Mutating a nanobody against a bacterial DUF4258 domain-containing protein

Target sequence: MKPIRLTKHARGYFERRGFTVDEVETAIRSETWQSAEKGRLECAREYEFGRDWNGCRYAWKKVNPIFVEEETEIVVITVYTFYY

Starting nanobody: EVQLVESGGGVVQPGGSLRLSCAASGSIFSIGLMAWYRQAPGKQRELVALIFDGGRTLSADSVKGRFTISRVNAKDTVYLQMNSLRPEDTALYYCYMQTADDDGQPFYWGQGTLVTVSS

In silico complex, binder last:
């Protein structure tokens, strides 16, 4: 398996967007990859959340990495998170 | 700044139908999801239905088969078609949106539109 690396840009959002490296890696390893903008790839995985965030309770968190597959590694450019 | 404006609420008899609309205005780069929540007096706000940017939808079990969420392509508008309404559907219905922009992914909530189902 190719190693997965998060860019400094992606790592800058850990707290603000509420994802972990394990969640990102699990999504990339387990979910179907689809085309994203700018020739990039994406996938997503839903996780139970069941907590308050910004004053509202959300049952689910979806972690959505945006990445490229290079010759020797997978590079995660950014990660979106969605709460619902 | 983005604003969400709901409309279409009102009073309807059990078994009736309503269609709620939510229009987003302001500077929006990319919508990641739009949804409807509802809150009845004394209860917590709950998800009713949502639609992701790719078109996949989810609905609460309590409304499956009765409510349909939809989104008009290329517009920042979401609808909730509510059929076979029941008194327990009475609530303030809120529009919710989260963007998919790289900077912040802010959340937006509307002010709500009241739906009352009674005889």
């Amino acid at each position: 398996m190719k190693p997965i690396r998060l860019t400094k840009h992606a790592r800058g959002y850990f707290e603000r967007r509420g994802f972990t490296v394990d969640e990102v890696e699990t999504a990339i390893r387990s979910e179907t990859w689809q085309s994203a903008e700018k020739g990039r790839l994406e996938c997503a995985r839903e996780y139970e959340f069941g907590r308050d965030w910004n004053g509202c309770r959300y049952a689910w968190k979806k972690v959505n990495p945006i990445f490229v597959e290079e010759e020797t590694e997978i590079v995660v450019i950014t990660v979106y998170t969605f709460y619902y | 700044e983005v604003q969400l404006v709901e409309s279409g609420g009102g009073v309807v008899q059990p078994g009736g139908s309503l269609r709620l609309s939510c229009a987003a205005s302001g500077s929006i780069f990319s919508i990641g999801l739009m949804a409807w929540y509802r809150q009845a007096p004394g209860k917590q706000r709950e998800l009713v239905a949502l639609i992701f940017d790719g078109g996949r939808t989810l609905s609460a079990d309590s409304v499956k088969g009765r409510f349909t969420i939809s989104r008009v392509n290329a517009k920042d508008t979401v609808y909730l078609q509510m059929n076979s309404l029941r008194p327990e559907d009475t609530a303030l219905y809120y529009c919710y949106m989260q963007t998919a922009d790289d900077d912040g992914q802010p959340f937006y909530w509307g002010q709500g539109t009241l739906v009352t189902v009674s005889s």

The site centers on the target's strand from Thr78 to Tyr84, which is rich in aromatic side chains. Around it lie the target's helical His9 and Tyr13, loop residue Arg17, and strand residues Glu37, Glu46, Tyr58 and Lys62. The binder's CDR3 runs along the central strand, while CDR1 and CDR2 cover its Phe82 and Tyr84.

All structures and binding outcomes here are computed, and none has been tested by experiment. Numbering is sequential along each chain and follows no antibody scheme. Each mutant is compared with the parent sequence, the best design up to that point, and mutations are always in the binder.

The predicted effect of Ser30→Arg on binding is negative. Ser30, in CDR1, has no stable contact with the target, and with arginine there the complex cannot be modelled reliably. The contacts offer no explanation, and the parent sequence stays.

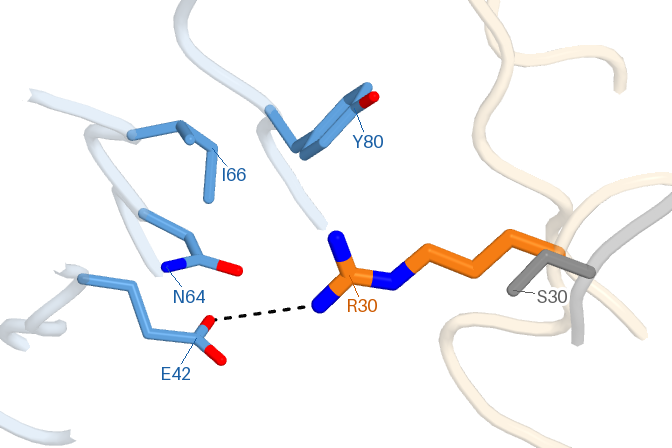
Ser30→Arg near the target's Glu42, Asn64, Ile66 and Tyr80, with the old side chain gray, the new one orange and the target's residues blue. Each close-up shows one of several predicted models, with close polar atoms joined by dashes; the discussion ignores those that don't recur across predictions.

A change is made in CDR3: Asp101→Ala. The predicted outcome for binding is essentially no change. The aspartate only grazes the target's Arg17 and Tyr80, and the alanine hydrogen-bonds to Arg17 through its backbone. The carboxylate seems dispensable, but with nothing gained the mutation is not kept.

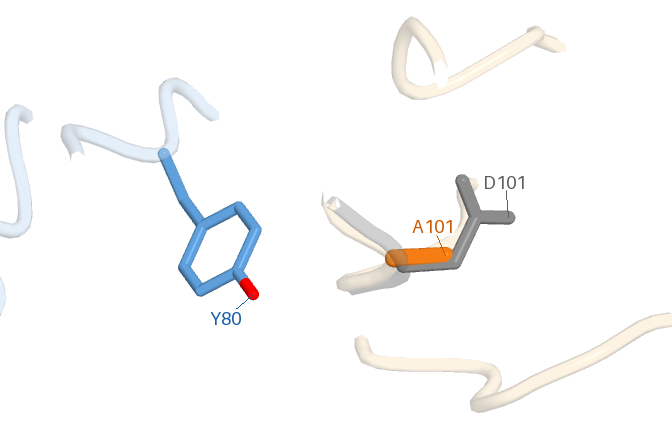
Asp101→Ala beside the target's Tyr80.

What Gln98→Val produces is weaker predicted binding. This CDR3 glutamine rests against the target's Phe82 and hydrogen-bonds to the backbone of its Thr81 and Tyr83. Valine's side chain cannot make such bonds, which may be why the mutant finds no dependable binding position on this background. Gln98 stays.

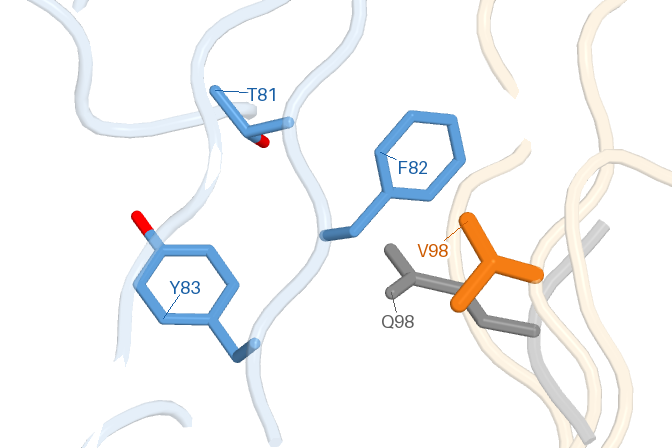
Gln98→Val with the target's Thr81, Phe82 and Tyr83.

Adding Leu58→Arg to the binder should make binding much tighter. The CDR2 leucine lies against the target's Tyr84, whereas the arginine forms a salt bridge with the target's Glu46. The binder's Arg56 gives up its own bridge to that glutamate, and its Phe107 leaves the target's Trp53. Position 58 may simply be the better place from which to pair with Glu46. This mutant becomes the parent sequence.

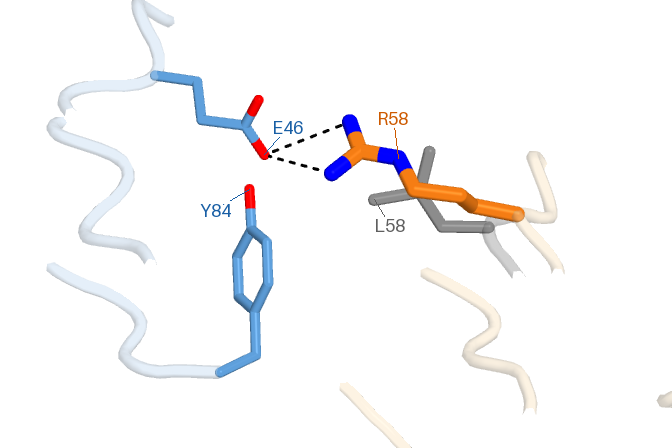
Leu58→Arg with the target's Glu46 and Tyr84.

The combined effect of Ser30→Arg, Phe52→Trp, Tyr96→His and Ala100→Leu on predicted binding is positive. Arg30 now forms a salt bridge with the target's Glu37. In CDR2, Trp52 keeps phenylalanine's contacts with the target's Lys62 and Tyr84 and also reaches Phe82. In CDR3, Leu100 extends the packing from Phe82 to Tyr80. His96 only brushes the target's Tyr58, giving up tyrosine's packing there and its hydrogen bond to the Tyr83 backbone, and the binder's Gln98 loses its bond to Thr81. Fuller coverage of the aromatic strand plausibly outweighs these losses, though no single mutation can be credited. All four are carried forward.

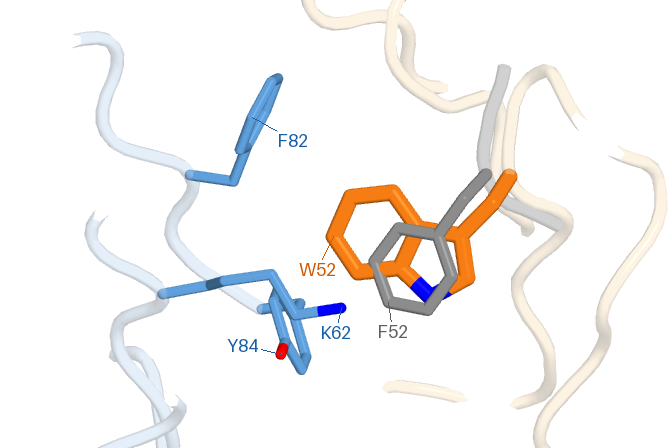
Phe52→Trp with the target's Lys62, Phe82 and Tyr84.

The binder next receives Leu50→Ile, Asp101→Glu, Gly104→Tyr and Phe107→Tyr. The predicted outcome is a steep decline. Ile50 still meets the target's Tyr84, and Glu101 bonds to Arg17 through its backbone. Tyr107 retains the target's Tyr58 and Tyr83 but not Trp53, while Tyr104 holds no contact where glycine sat lightly against Tyr13, Arg16 and Arg17. The binder's Asp102 loses its bonds to His9 and the Arg17 charge, and its Trp109 leaves Cys56. A disturbed CDR3 tip is one possible cause, and the set is dropped.

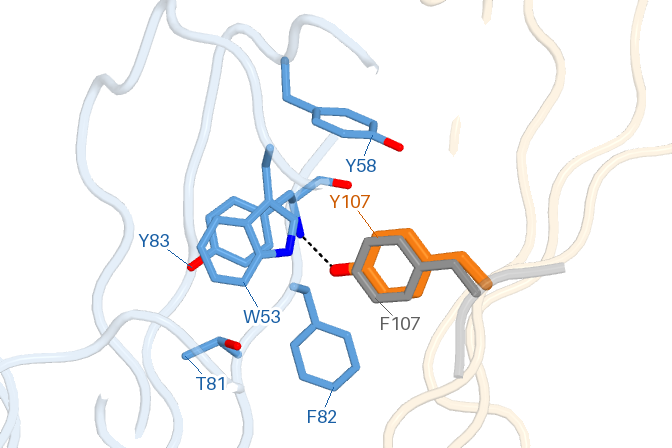
Phe107→Tyr with the target's Trp53, Tyr58 and Tyr83.

What Trp52→Asp produces is far weaker predicted binding. Aspartate gains a salt bridge with the target's Lys62 but abandons the indole's packing against Lys62, Phe82 and Tyr84. An exposed charge pair apparently cannot replace a broad ring on this surface. Trp52 stays.

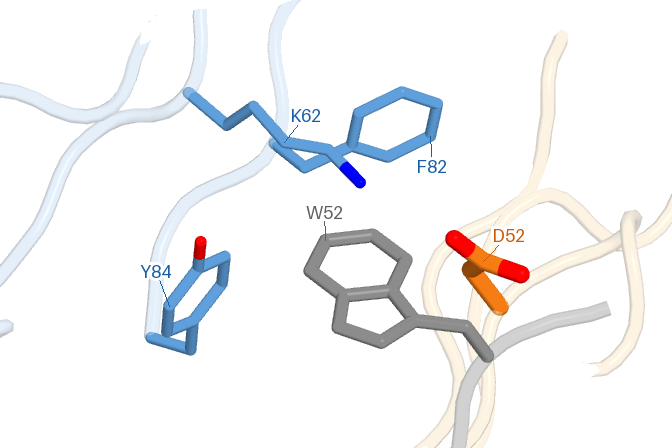
Trp52→Asp with the target's Lys62, Phe82 and Tyr84.

Adding Leu100→Ala should make binding little different. Alanine still touches the target's Phe82 but no longer packs against Tyr80. The salt bridges from the binder's Arg30 to Glu37 and from its Asp102 to Arg17 also lapse. Neither those bridges nor leucine's bulk appears decisive here, and the parent sequence is unchanged.

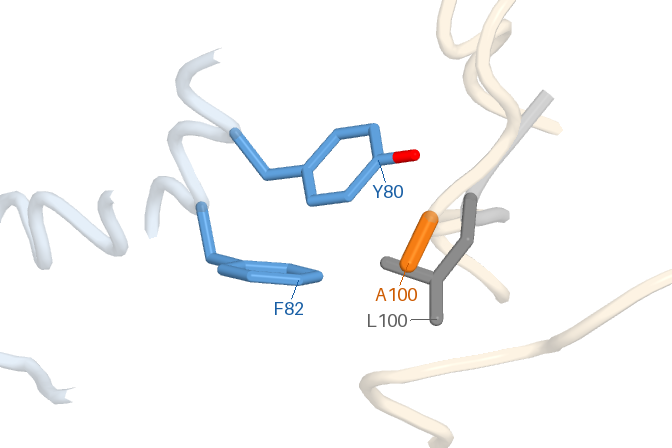
Leu100→Ala with the target's Tyr80 and Phe82.

The predicted effect of Gln98→Val on the current parent sequence is positive. Valine keeps the contact with the target's Phe82 and gives up the hydrogen bond to the Tyr83 backbone, while the binder's Phe107 shifts from Tyr83 to Asn54. The same mutation scored worse earlier, but glutamine has since lost its bond to Thr81, and the binder has Trp52 and Leu100 on Phe82. A compact nonpolar side chain may suit these new surroundings better. Val98 is carried forward.

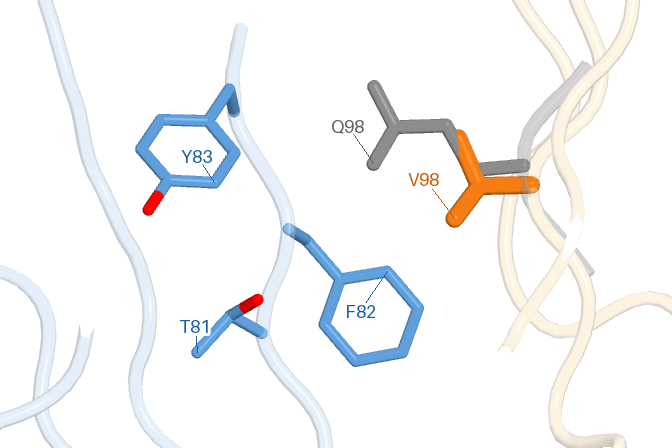
Gln98→Val against the target's Thr81, Phe82 and Tyr83.

Arg30→Asn, Gly32→Phe, Asp102→Tyr and Gln105→Phe are introduced together. The outcome for predicted binding is a large decline, with no trustworthy model of the complex. In the parent sequence, Asp102 hydrogen-bonds to the target's His9 and Thr78, pairs with Arg17, and bonds through its backbone to Tyr13 and Arg17. Gln105 lies against Arg17 and Tyr80 and bonds to the Thr81 backbone. Aromatic rings probably fit this polar network poorly, but the mutant also removes the charge facing Glu37 and adds bulk in CDR1 near Phe82. None of it is kept.

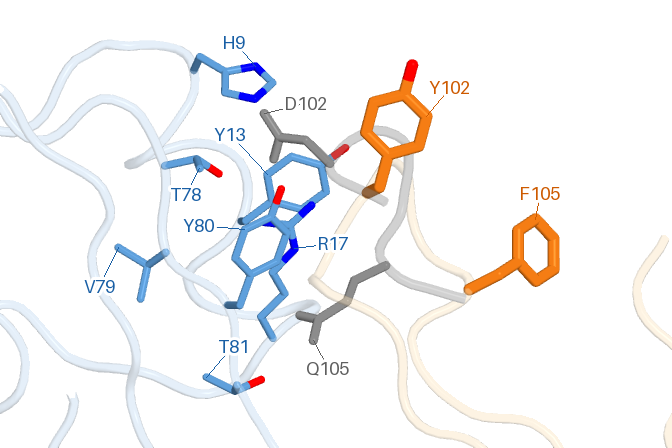
Asp102→Tyr and Gln105→Phe laid onto the parent sequence's pose, near the target's His9, Arg17, Thr78 and Tyr80.

What Arg56→Tyr produces is much weaker predicted binding. The CDR2 arginine sits near the like charge of the target's Lys62, so removing it might seem helpful, and the tyrosine makes no lasting contact. Elsewhere the binder's Leu33 loses Phe82, Leu100 loses its backbone bond to Tyr80, and Asp102 loses its bond to His9, though Asp103 gains a backbone bond to Tyr13. The local contacts do not explain these distant shifts. Arg56 stays.

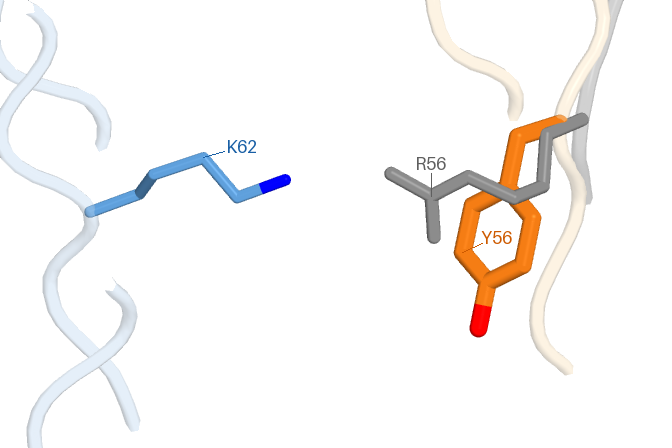
Arg56→Tyr beside the target's Lys62.

Adding Arg30→Leu, Leu50→Asn, Asp102→Ser and Gly104→Thr should make binding far weaker. The mutant cannot be placed on the target with confidence. It removes the charges facing the target's Glu37 and Arg17, puts a polar group where leucine meets Tyr84, and adds a branched side chain where glycine's backbone bonds to Tyr13. Any of these could contribute, and the set is discarded.

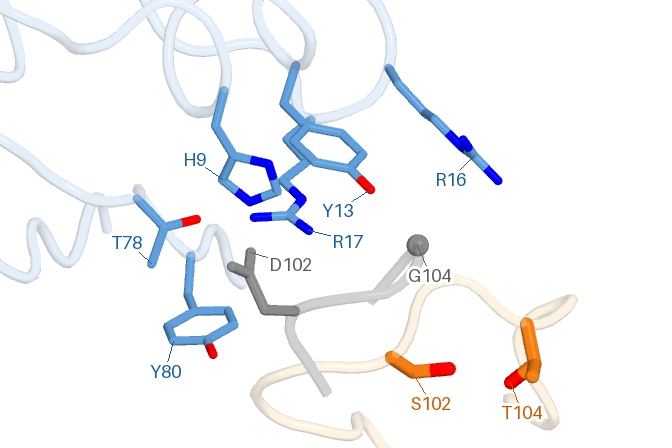
Asp102→Ser and Gly104→Thr laid onto the parent sequence's pose, near the target's His9, Tyr13, Arg17 and Thr78.

The effect of Leu33→Ile, Leu50→Gly, Trp52→Tyr and Phe107→Leu on predicted binding is strongly negative. Again no reliable complex emerges. The binder's Leu33, Leu50 and Trp52 all press on the target's Tyr84, with Leu33 and Trp52 also covering Phe82, and Phe107 rests on Asn54. Shrinking and reshaping them together likely breaks up the hydrophobic cluster. The parent sequence stands.

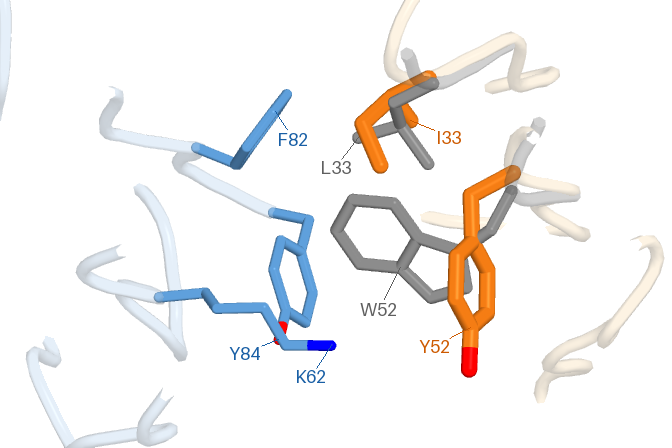
Trp52→Tyr and Leu33→Ile laid onto the parent sequence's pose, with the target's Lys62, Phe82 and Tyr84.

Another mutant combines Arg30→Ser, Leu50→Lys, Asp101→Glu and Asp102→Ser. The predicted outcome is a sharp decline, and the binding position is left uncertain. Lysine brings a charge into the cluster around the target's Tyr84, Ser102 lacks the carboxylate that engages His9, Thr78 and Arg17, and Ser30 cannot form a salt bridge with Glu37. Position 101 had little contact to lose. The causes cannot be separated, and the mutations are dropped.

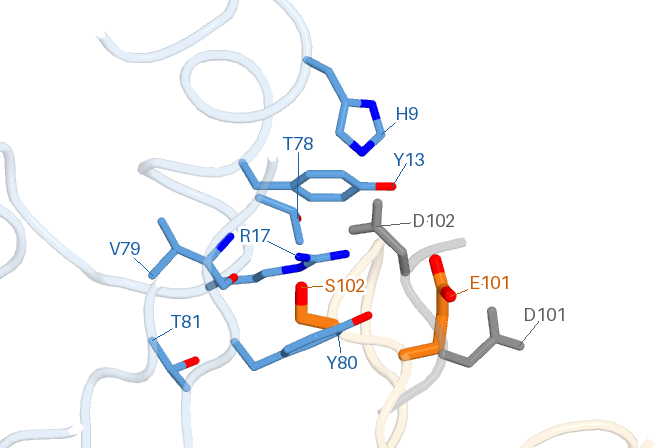
Asp102→Ser and Asp101→Glu laid onto the parent sequence's pose, near the target's His9, Arg17, Thr78 and Tyr80.

What Gln105→Asn produces is far weaker predicted binding. The amide remains, but with one methylene fewer it keeps none of glutamine's contacts with the target's Arg17, Tyr80 and Thr81. The binder's Asp102 also leaves His9, and Leu100 loses its backbone bond to Tyr80. Glutamine's reach seems to help hold CDR3 in place, so Gln105 stays.

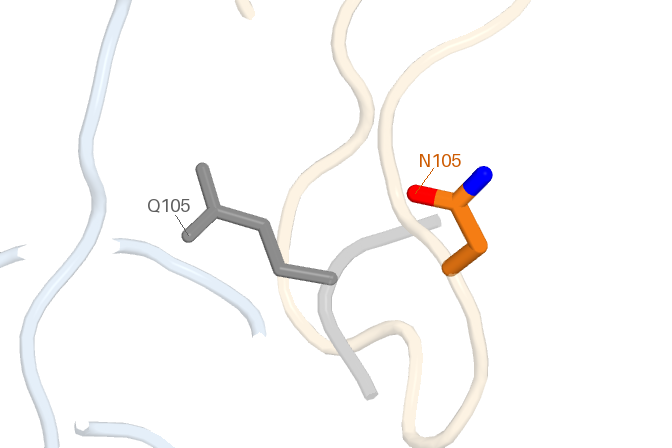
Gln105→Asn, with the old binder laid onto the new pose and no target residue close enough to draw.

Adding Leu50→Met, Trp52→Glu, Thr99→Ile and Gln105→Tyr should make binding much weaker. Met50 still meets the target's Tyr84, and Tyr105 preserves glutamine's contacts, while Ile99 loses threonine's slight touch on Phe82. Glu52 trades aromatic packing for a salt bridge with Lys62, as aspartate did, making it a likely contributor. The binder's Leu47, Arg56 and Arg58 gain contacts with the target's Tyr84, Glu46 and Trp60 respectively, but Asp102 loses His9 and its salt bridge with Arg17. The set is not kept.

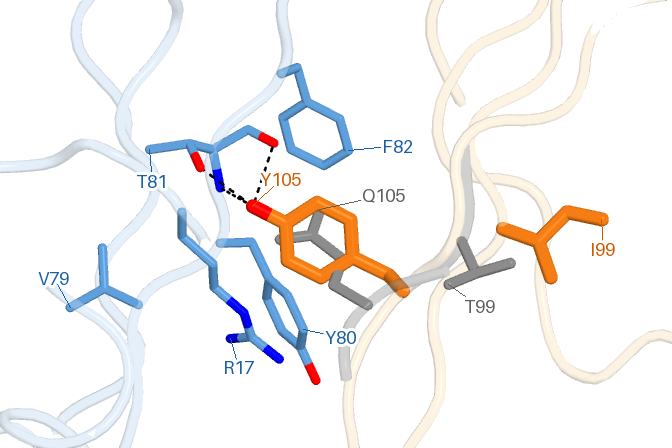
Gln105→Tyr and Thr99→Ile with the target's Arg17, Tyr80, Thr81 and Phe82.

The best design carries Ser30→Arg, Phe52→Trp, Leu58→Arg, Tyr96→His, Gln98→Val and Ala100→Leu. Its interface is modelled with confidence, and it is predicted to bind far better than the starting nanobody.

Final sequence: EVQLVESGGGVVQPGGSLRLSCAASGSIFRIGLMAWYRQAPGKQRELVALIWDGGRTRSADSVKGRFTISRVNAKDTVYLQMNSLRPEDTALYYCHMVTLDDDGQPFYWGQGTLVTVSS

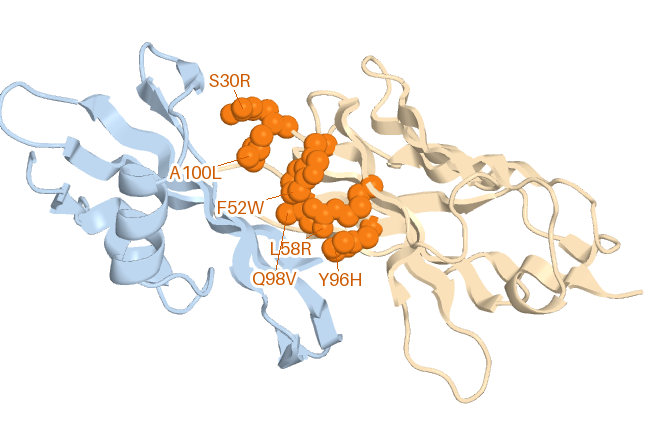
The whole final complex, with the target pale blue, the binder pale orange and the side chains that differ from the start as orange spheres.

The predictions favor a hydrophobic cover over the target's Phe82 and Tyr84, built from the binder's Leu33, Leu50, a large aromatic at 52 and, once its neighbors are in place, Val98. They favor arginine at 58 to pair with the target's Glu46, with Arg56 retained beside it. In CDR3 they favor Gln105 reaching the target's Thr81 backbone, and Asp102 and Gly104 at the polar patch around His9, Tyr13 and Arg17, although those two were only changed alongside other mutations. Positions 100 and 101 tolerate alanine, and Arg30, facing the target's Glu37, is useful at most in combination.

The predictions disfavor an acid at 52, a shorter amide at 105, tyrosine at 56, and changes that disrupt the hydrophobic cover or the CDR3 tip in several places at once. They also show that a mutation's worth can depend on the sequence around it.